The binder covers a mixed surface on small ribosomal subunit protein bS16 from Saganbacteria: strands bearing hydrophobic and basic side chains, the loops around them, and the start of a helix. The binder is a 76-residue minibinder that meets this surface with two helices. Nothing here is tested at the bench, so all structures and changes in binding are computed predictions.

Target sequence: MAPKIKLQRVGTKNQPKYRVVIQEEREKLGGKVIEILGVYHPLEEPTRFEIDKEKASAWIKKGAQPTEKVRILLGKAGVMSPIDLAALPKKKKKESGDAPATEAPKAEAPKAEAAPAAKEAA

Starting binder: SRMEELRRLLKKFIDMYWVYMDFVRELTEQIQEVYDNPGDYSFREIRDLMDEAGNILGDDFNILMDLLRQIRRVLQ

A model of the two together, with the target as the first chain:
Amino acid sequence: MAPKIKLQRVGTKNQPKYRVVIQEEREKLGGKVIEILGVYHPLEEPTRFEIDKEKASAWIKKGAQPTEKVRILLGKAGVMSPIDLAALPKKKKKESGDAPATEAPKAEAPKAEAAPAAKEAA
Amino acid sequence: SRMEELRRLLKKFIDMYWVYMDFVRELTEQIQEVYDNPGDYSFREIRDLMDEAGNILGDDFNILMDLLRQIRRVLQ
């Protein structure tokens, strides 16, 4: 049974603070935690996100399933990202907006890729 | 500037919205499990689930609404 990597609310009222935890798949929201991987405080400025990347990577290799927000966070931390961004429907970025940014990381990929197969995955 | 303040609020709203959606999704799955498996869960377990959900989602929802109100105020 694959455990989940999820956020657990630990902040008091009006203070949304979370732990990033490993929990059994069928465990309820406030249920037993197997391991704590880090913290996430989204409303702090700057946003606080700290995670034990080695432990997170190890659990992912064992088949632990991150929730959607955790997957985004792990991608930003380099644990899963950009492969996890690629696993999302890349077509979504075309529908969400044509940010004219060369800052959109891979809007420029066509000129450097030389690999037709990469376009295929689109 | 108003644009800098707007972007700051939008970022906070987006971050909280993703967290809120994670919890809504998880809660929905657990409620569905209870609904689909009558007799597998005691009333105490169901109450504890709903109490935890109410505490977390209620506060997070109020935070989202406050952020939205602030955003709308900047846009006035």

Each trial makes one substitution in the incumbent, the best design up to that point.

## Trial 1: Gln30

Changing glutamine 30 to leucine, in the binder's first helix, gives a design predicted to bind more tightly. Glutamine lies against target Lys28 and Leu29 and hydrogen-bonds to the Leu29 backbone, whereas leucine only grazes target Gly30. Binder Phe23 and Leu27 also lose contact with target Leu7 and Leu29, respectively. The contacts do not explain the gain, but the variant becomes the incumbent.

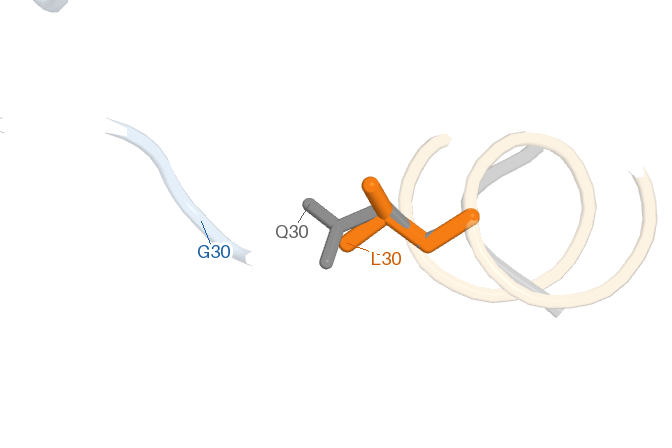
Glutamine 30 (gray, old) to leucine (orange, new), with target Gly30 in blue. Only one of the repeated predictions is pictured each time, with dashes for its possible hydrogen bonds; a bond that most other predictions lack is treated as absent in the text.

## Trial 2: Tyr41

Tyrosine 41 to isoleucine, in the binder's loop, leaves predicted binding about the same. The ring rests on target Leu29, while isoleucine just brushes target Lys28. A new salt bridge between binder Arg25 and target Glu68 may offset the lost packing. The incumbent keeps its tyrosine.

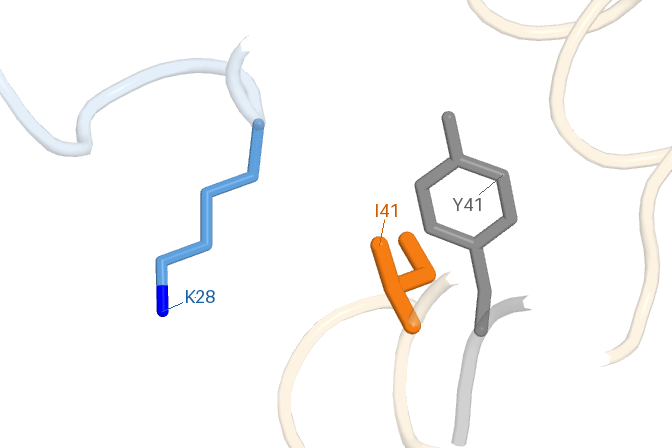
Tyrosine 41 to isoleucine, with target Lys28.

## Trial 3: Asp22

With aspartate 22 changed to histidine in the first helix, the design is predicted to bind far more weakly. Aspartate hydrogen-bonds to target Thr67 and the backbone of Glu68 and Lys69, where a helix begins and backbone amides typically welcome a carboxylate. Histidine trades these bonds for contact with target Ile72, the binder shifts, and its Trp18 leaves target Glu68. Losing that helix cap is the likely cost, and Asp22 stays.

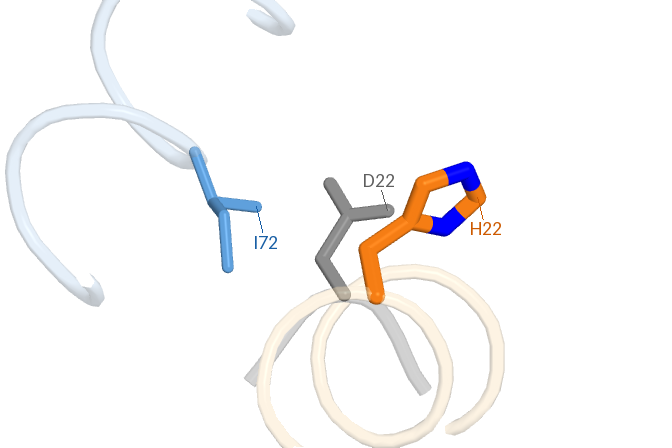
Aspartate 22 to histidine, with target Ile72.

## Trial 4: Gln32

Glutamine 32 to phenylalanine, also in the first helix, is predicted to make the design bind more tightly. Neither side chain has a lasting contact with the target, although binder Phe23 regains its contact with target Leu7. Any benefit is probably indirect, perhaps through the way the helix sits. Phe32 joins Leu30 in the incumbent.

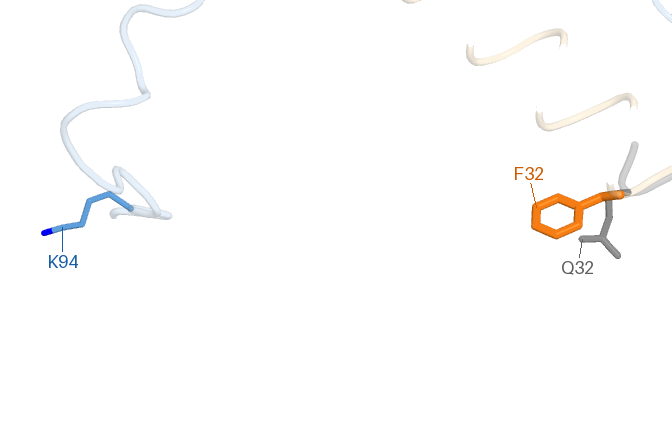
Glutamine 32 to phenylalanine, with target Lys94.

## Trial 5: Glu29

The design is predicted to bind more weakly on changing glutamate 29 to leucine. This first-helix glutamate forms a salt bridge with target Lys4, which leucine hardly reaches. Binder Glu26 picks up a bridge to that lysine, apparently without making up the loss. The substitution is dropped.

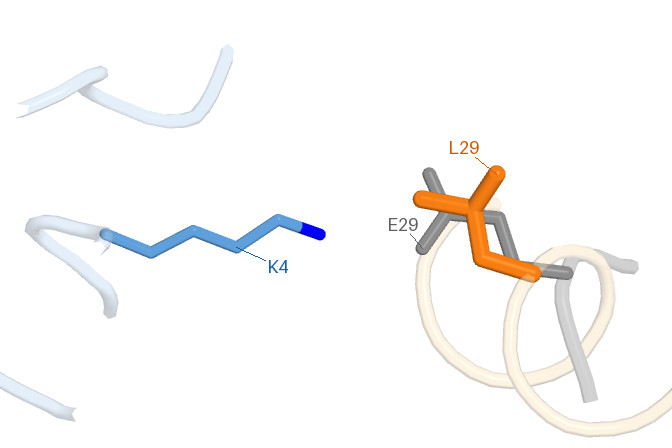
Glutamate 29 to leucine, with target Lys4.

## Trial 6: Val19

Valine 19 to glutamate, midway along the first helix, yields a design predicted to bind far more weakly. Valine nestles among target Leu7, Tyr18 and Lys69. The variant cannot be placed reliably on the target, plausibly because burying a charge against leucine and tyrosine is costly even with a lysine nearby. Val19 remains.

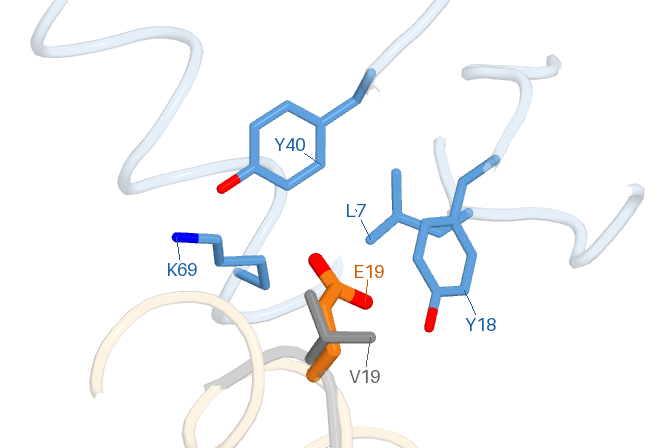
Valine 19 to glutamate, overlaid on the incumbent's pose, with target Leu7, Tyr18, Tyr40 and Lys69.

## Trial 7: Asp59

In the second helix, changing aspartate 59 to glutamate is predicted to make the design bind much more weakly. Aspartate forms a salt bridge with target Arg9, touches Lys13 and hydrogen-bonds to the Asn14 backbone. Glutamate keeps only the bridge. Binder Ile56 and Ile63 also lose contact with target Arg9 and Asn14, respectively. Since the charge is unchanged, the extra length probably spoils the fit to this loop, and the incumbent stands.

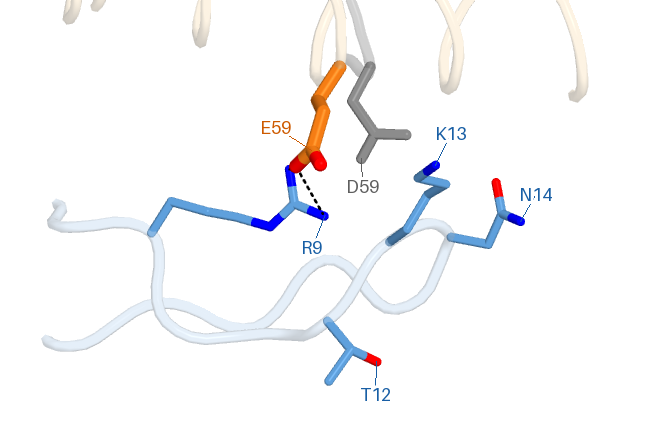
Aspartate 59 to glutamate, with target Arg9, Thr12, Lys13 and Asn14.

## Trial 8: Val19

Changing valine 19 to phenylalanine produces a design predicted to bind far more weakly. Valine's fit against target Leu7, Tyr18 and Lys69 gives way to an uncertain binding arrangement. Taken with the glutamate result, this suggests that the site needs a side chain that is compact as well as nonpolar. Valine is retained.

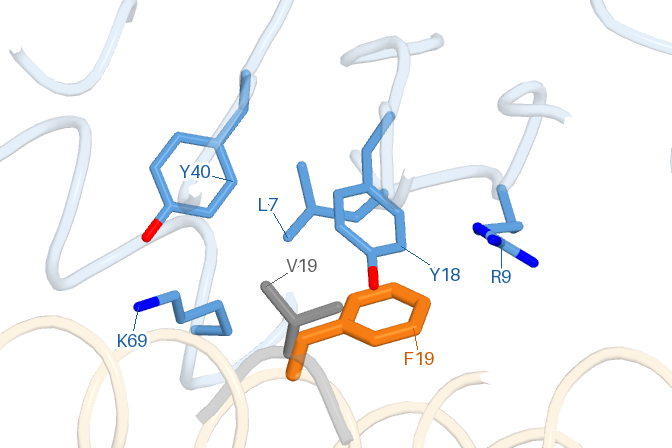
Valine 19 to phenylalanine, with target Leu7, Arg9, Tyr18, Tyr40 and Lys69.

## Trial 9: Ile56

With isoleucine 56 changed to glutamine in the second helix, the design is predicted to bind more weakly. Both side chains lie against target Arg9, but binder Phe23 loses target Leu7 and Tyr18. New contacts, including a salt bridge from binder Glu33 to target Arg26, seem not to compensate. Isoleucine, which stays, may support the neighbouring hydrophobic packing.

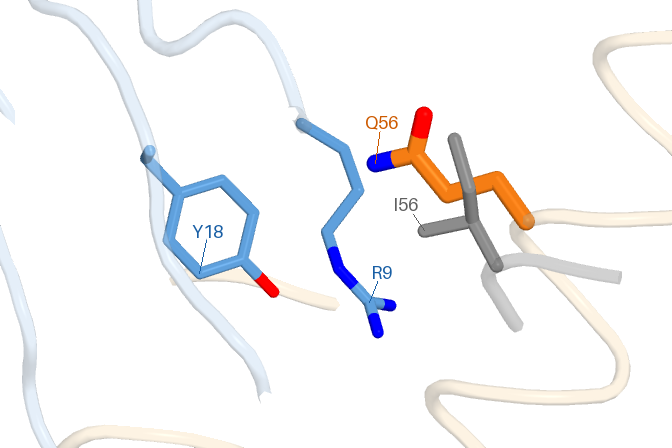
Isoleucine 56 to glutamine, with target Arg9 and Tyr18.

## Trial 10: Leu30

Leucine 30 to tyrosine gives a variant predicted to bind more weakly. In the current incumbent, this leucine sits against target Leu29. Tyrosine merely skims target Lys28, and binder Phe23 comes away from target Leu7 and Tyr18. The larger ring may keep the first helix from settling closely, and Leu30 is kept.

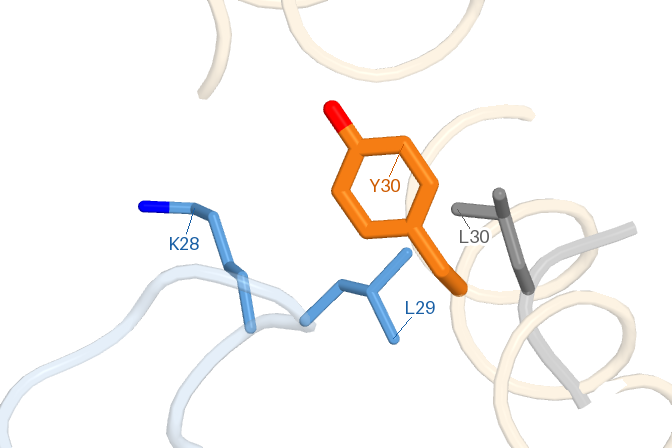
Leucine 30 to tyrosine, with target Lys28 and Leu29.

## Trial 11: Asp22

Changing aspartate 22 to phenylalanine is predicted to make the design bind far more weakly, and no dependable placement emerges. A phenyl ring cannot replace aspartate's hydrogen bonds to target Thr67 and the backbone of Glu68 and Lys69. Like the histidine result, this points to a need for a small hydrogen-bond acceptor. The incumbent is unchanged.

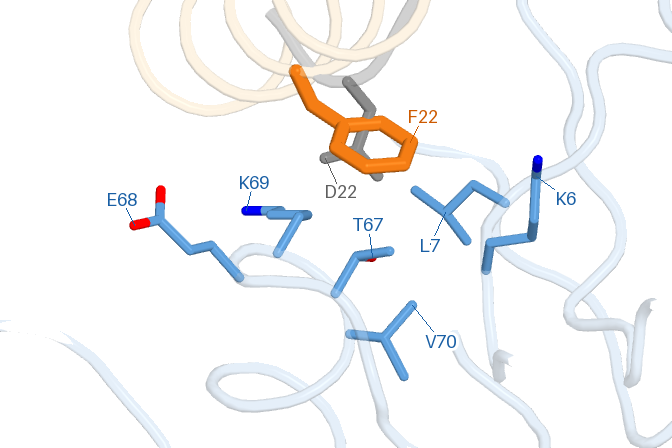
Aspartate 22 to phenylalanine, with target residues including Thr67, Glu68 and Lys69.

## Trial 12: Glu26

After a change of glutamate 26 to glutamine in the first helix, the design is predicted to bind more weakly. The salt bridge with target Lys6 becomes a hydrogen bond, and glutamine adds contact with target Leu29. The side chains are nearly the same size, so the lost charge is the likely cause. Glu26 stays.

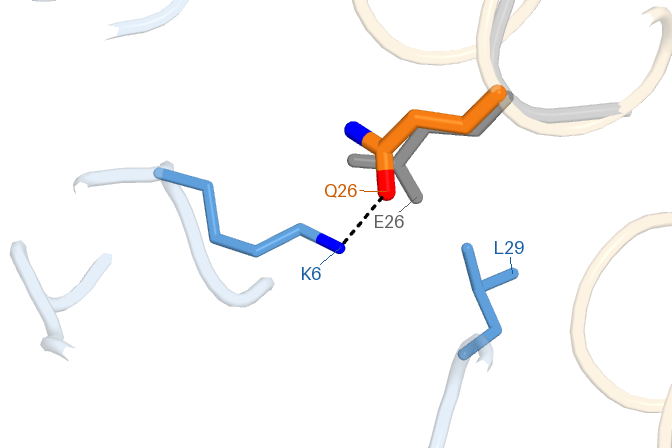
Glutamate 26 to glutamine, with target Lys6 and Leu29.

## Trial 13: Met16

Methionine 16 to valine, in the first helix, results in a design predicted to bind more weakly. Methionine spans target Pro16, Pro42 and Leu43, while valine reaches only Leu43. Binder Lys12 also moves its hydrogen bond from the backbone of target Leu43 to that of Pro42. This patch appears to suit a long, flexible nonpolar side chain, and methionine is retained.

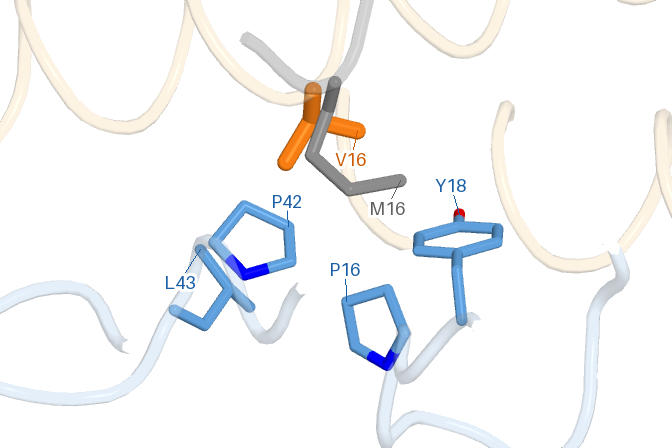
Methionine 16 to valine, with target Pro16, Tyr18, Pro42 and Leu43.

## Trial 14: Asp15

With aspartate 15 changed to tryptophan in the first helix, the design is predicted to bind much more weakly. Aspartate forms a salt bridge with target Lys69, while the variant's position on the target is unresolved. Lost charge and added bulk could both contribute. The substitution is set aside.

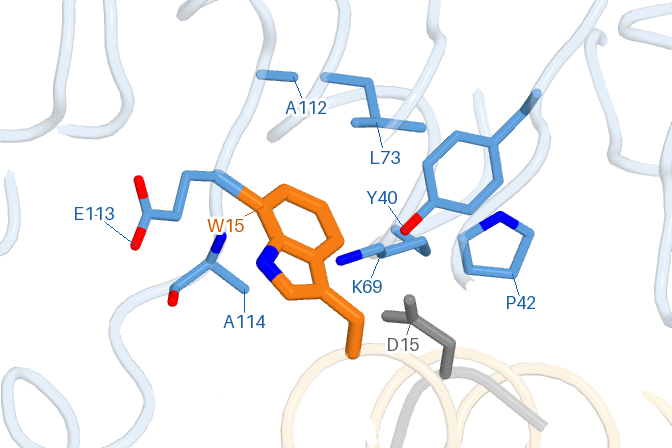
Aspartate 15 to tryptophan, with target residues including Tyr40, Pro42, Lys69 and Leu73.

## Trial 15: Asp15

Aspartate 15 to arginine gives a design predicted to bind more weakly. Arginine gives up the bridge to target Lys69, instead touching Pro42 and hydrogen-bonding to Thr47. The binder shifts, its Lys12 loses the bond to target Leu43, and its Phe23 leaves target Leu7 and Tyr18. The penalty is smaller than with tryptophan, but both results suggest that an acid belongs opposite Lys69. Asp15 remains.

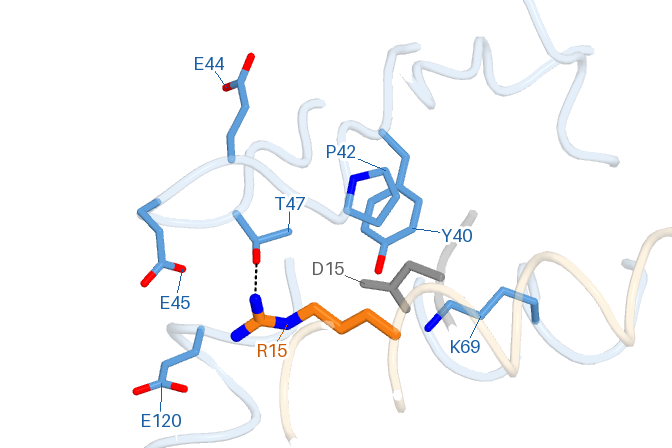
Aspartate 15 to arginine, with target residues including Pro42, Thr47 and Lys69.

## Trial 16: Asp60

In the second helix, changing aspartate 60 to glutamate is predicted to make the design bind more tightly. Aspartate forms a salt bridge with target Arg9 and a hydrogen bond with Tyr18, and glutamate keeps only the hydrogen bond. The longer side chain might reach Tyr18 more comfortably, but the contacts alone do not account for the gain. Glu60 enters the incumbent.

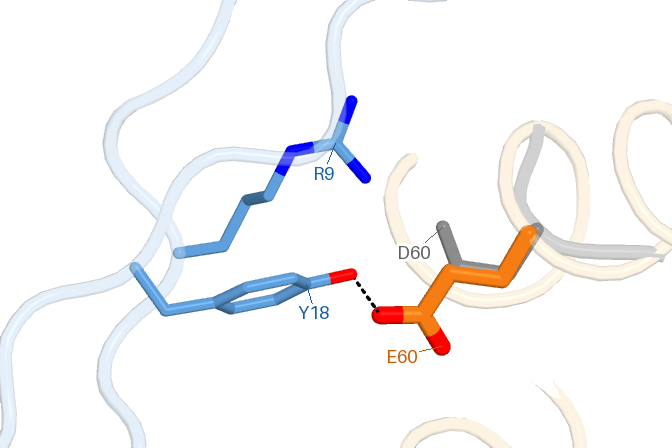
Aspartate 60 to glutamate, with target Arg9 and Tyr18.

## Trial 17: Leu49

Leucine 49 to phenylalanine, in the second helix, yields a variant predicted to bind more weakly. Either residue contacts target Leu29, but with phenylalanine, binder Val19 loses target Leu7, and binder Phe23 loses both Leu7 and Tyr18. The added bulk may lever the binder away from the central patch. Leu49 is kept.

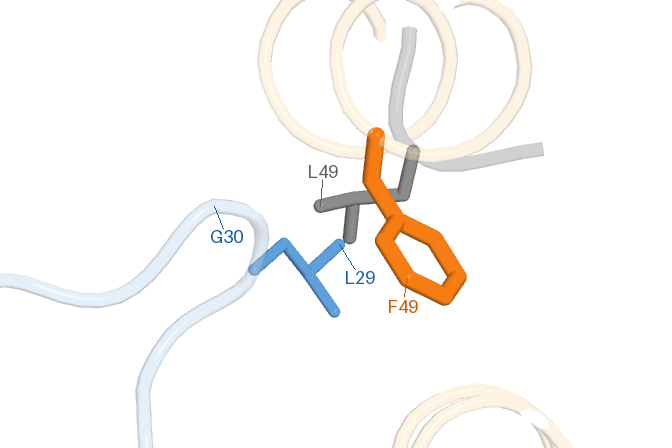
Leucine 49 to phenylalanine, with target Leu29 and Gly30.

## Trial 18: Asp59

Changing aspartate 59 to asparagine gives a design predicted to bind far more weakly. Asparagine still touches target Lys13 but loses the Arg9 salt bridge and the Asn14 backbone bond. Binder Glu60 takes up a bridge to target Arg9, yet binder Ile56 and Ile63 again lose target Arg9 and Asn14. Together with the glutamate result, this implies that both charge and length matter, and Asp59 stays.

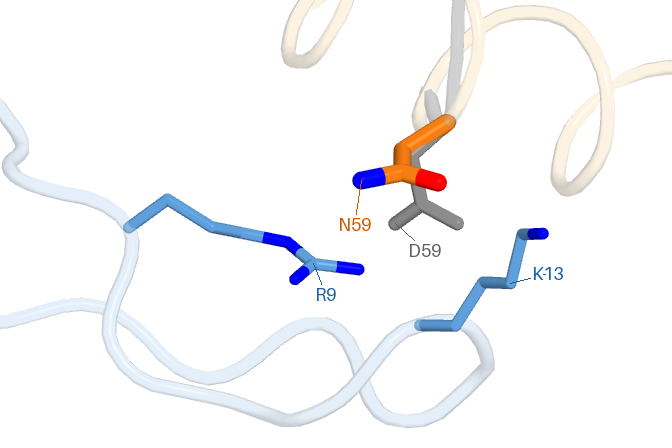
Aspartate 59 to asparagine, with target Arg9 and Lys13.

## The resulting design

The best design carries glutamine 30 to leucine, glutamine 32 to phenylalanine and aspartate 60 to glutamate. It is predicted to bind far more tightly than the starting binder, and its interface is modelled with confidence.

Final binder: SRMEELRRLLKKFIDMYWVYMDFVRELTELIFEVYDNPGDYSFREIRDLMDEAGNILGDEFNILMDLLRQIRRVLQ

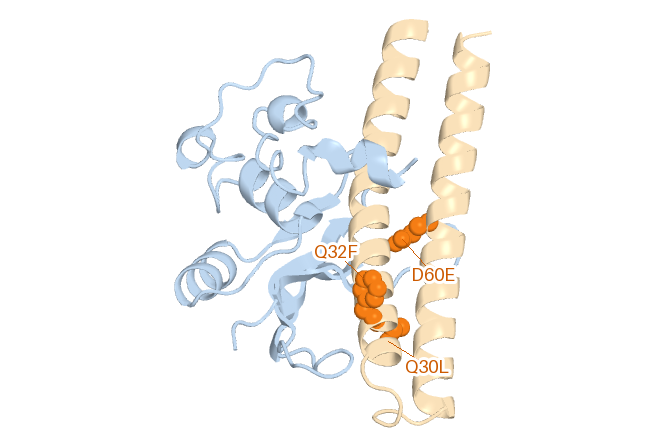
The final complex, with the target pale blue, the binder pale orange and the substituted Leu30, Phe32 and Glu60 as orange spheres.

## What this target wants

The predictions favor a closely fitted nonpolar centre flanked by acids. On the binder, compact Val19 and aromatic Phe23 cover target Leu7 and Tyr18, while the longer Met16 reaches target Pro16, Pro42 and Leu43. Leucines at binder positions 30 and 49 suit target Leu29, and nonpolar Ile56 suits its place beside target Arg9.

Among the acids, the predictions strongly favor aspartate at binder position 22, capping the helix after target Thr67, and at position 59, engaging target Arg9 and the Asn14 backbone. Binder Asp15, Glu26 and Glu29 pair with target Lys69, Lys6 and Lys4, respectively. Binder Glu60 and Phe32 are also favored, for less clear reasons.

The changes to avoid, according to the predictions, are neutralizing or reversing the paired acids, lengthening Asp59, shortening Met16, putting a charge at position 19, and placing aromatic rings at binder positions 15, 19, 22, 30 or 49.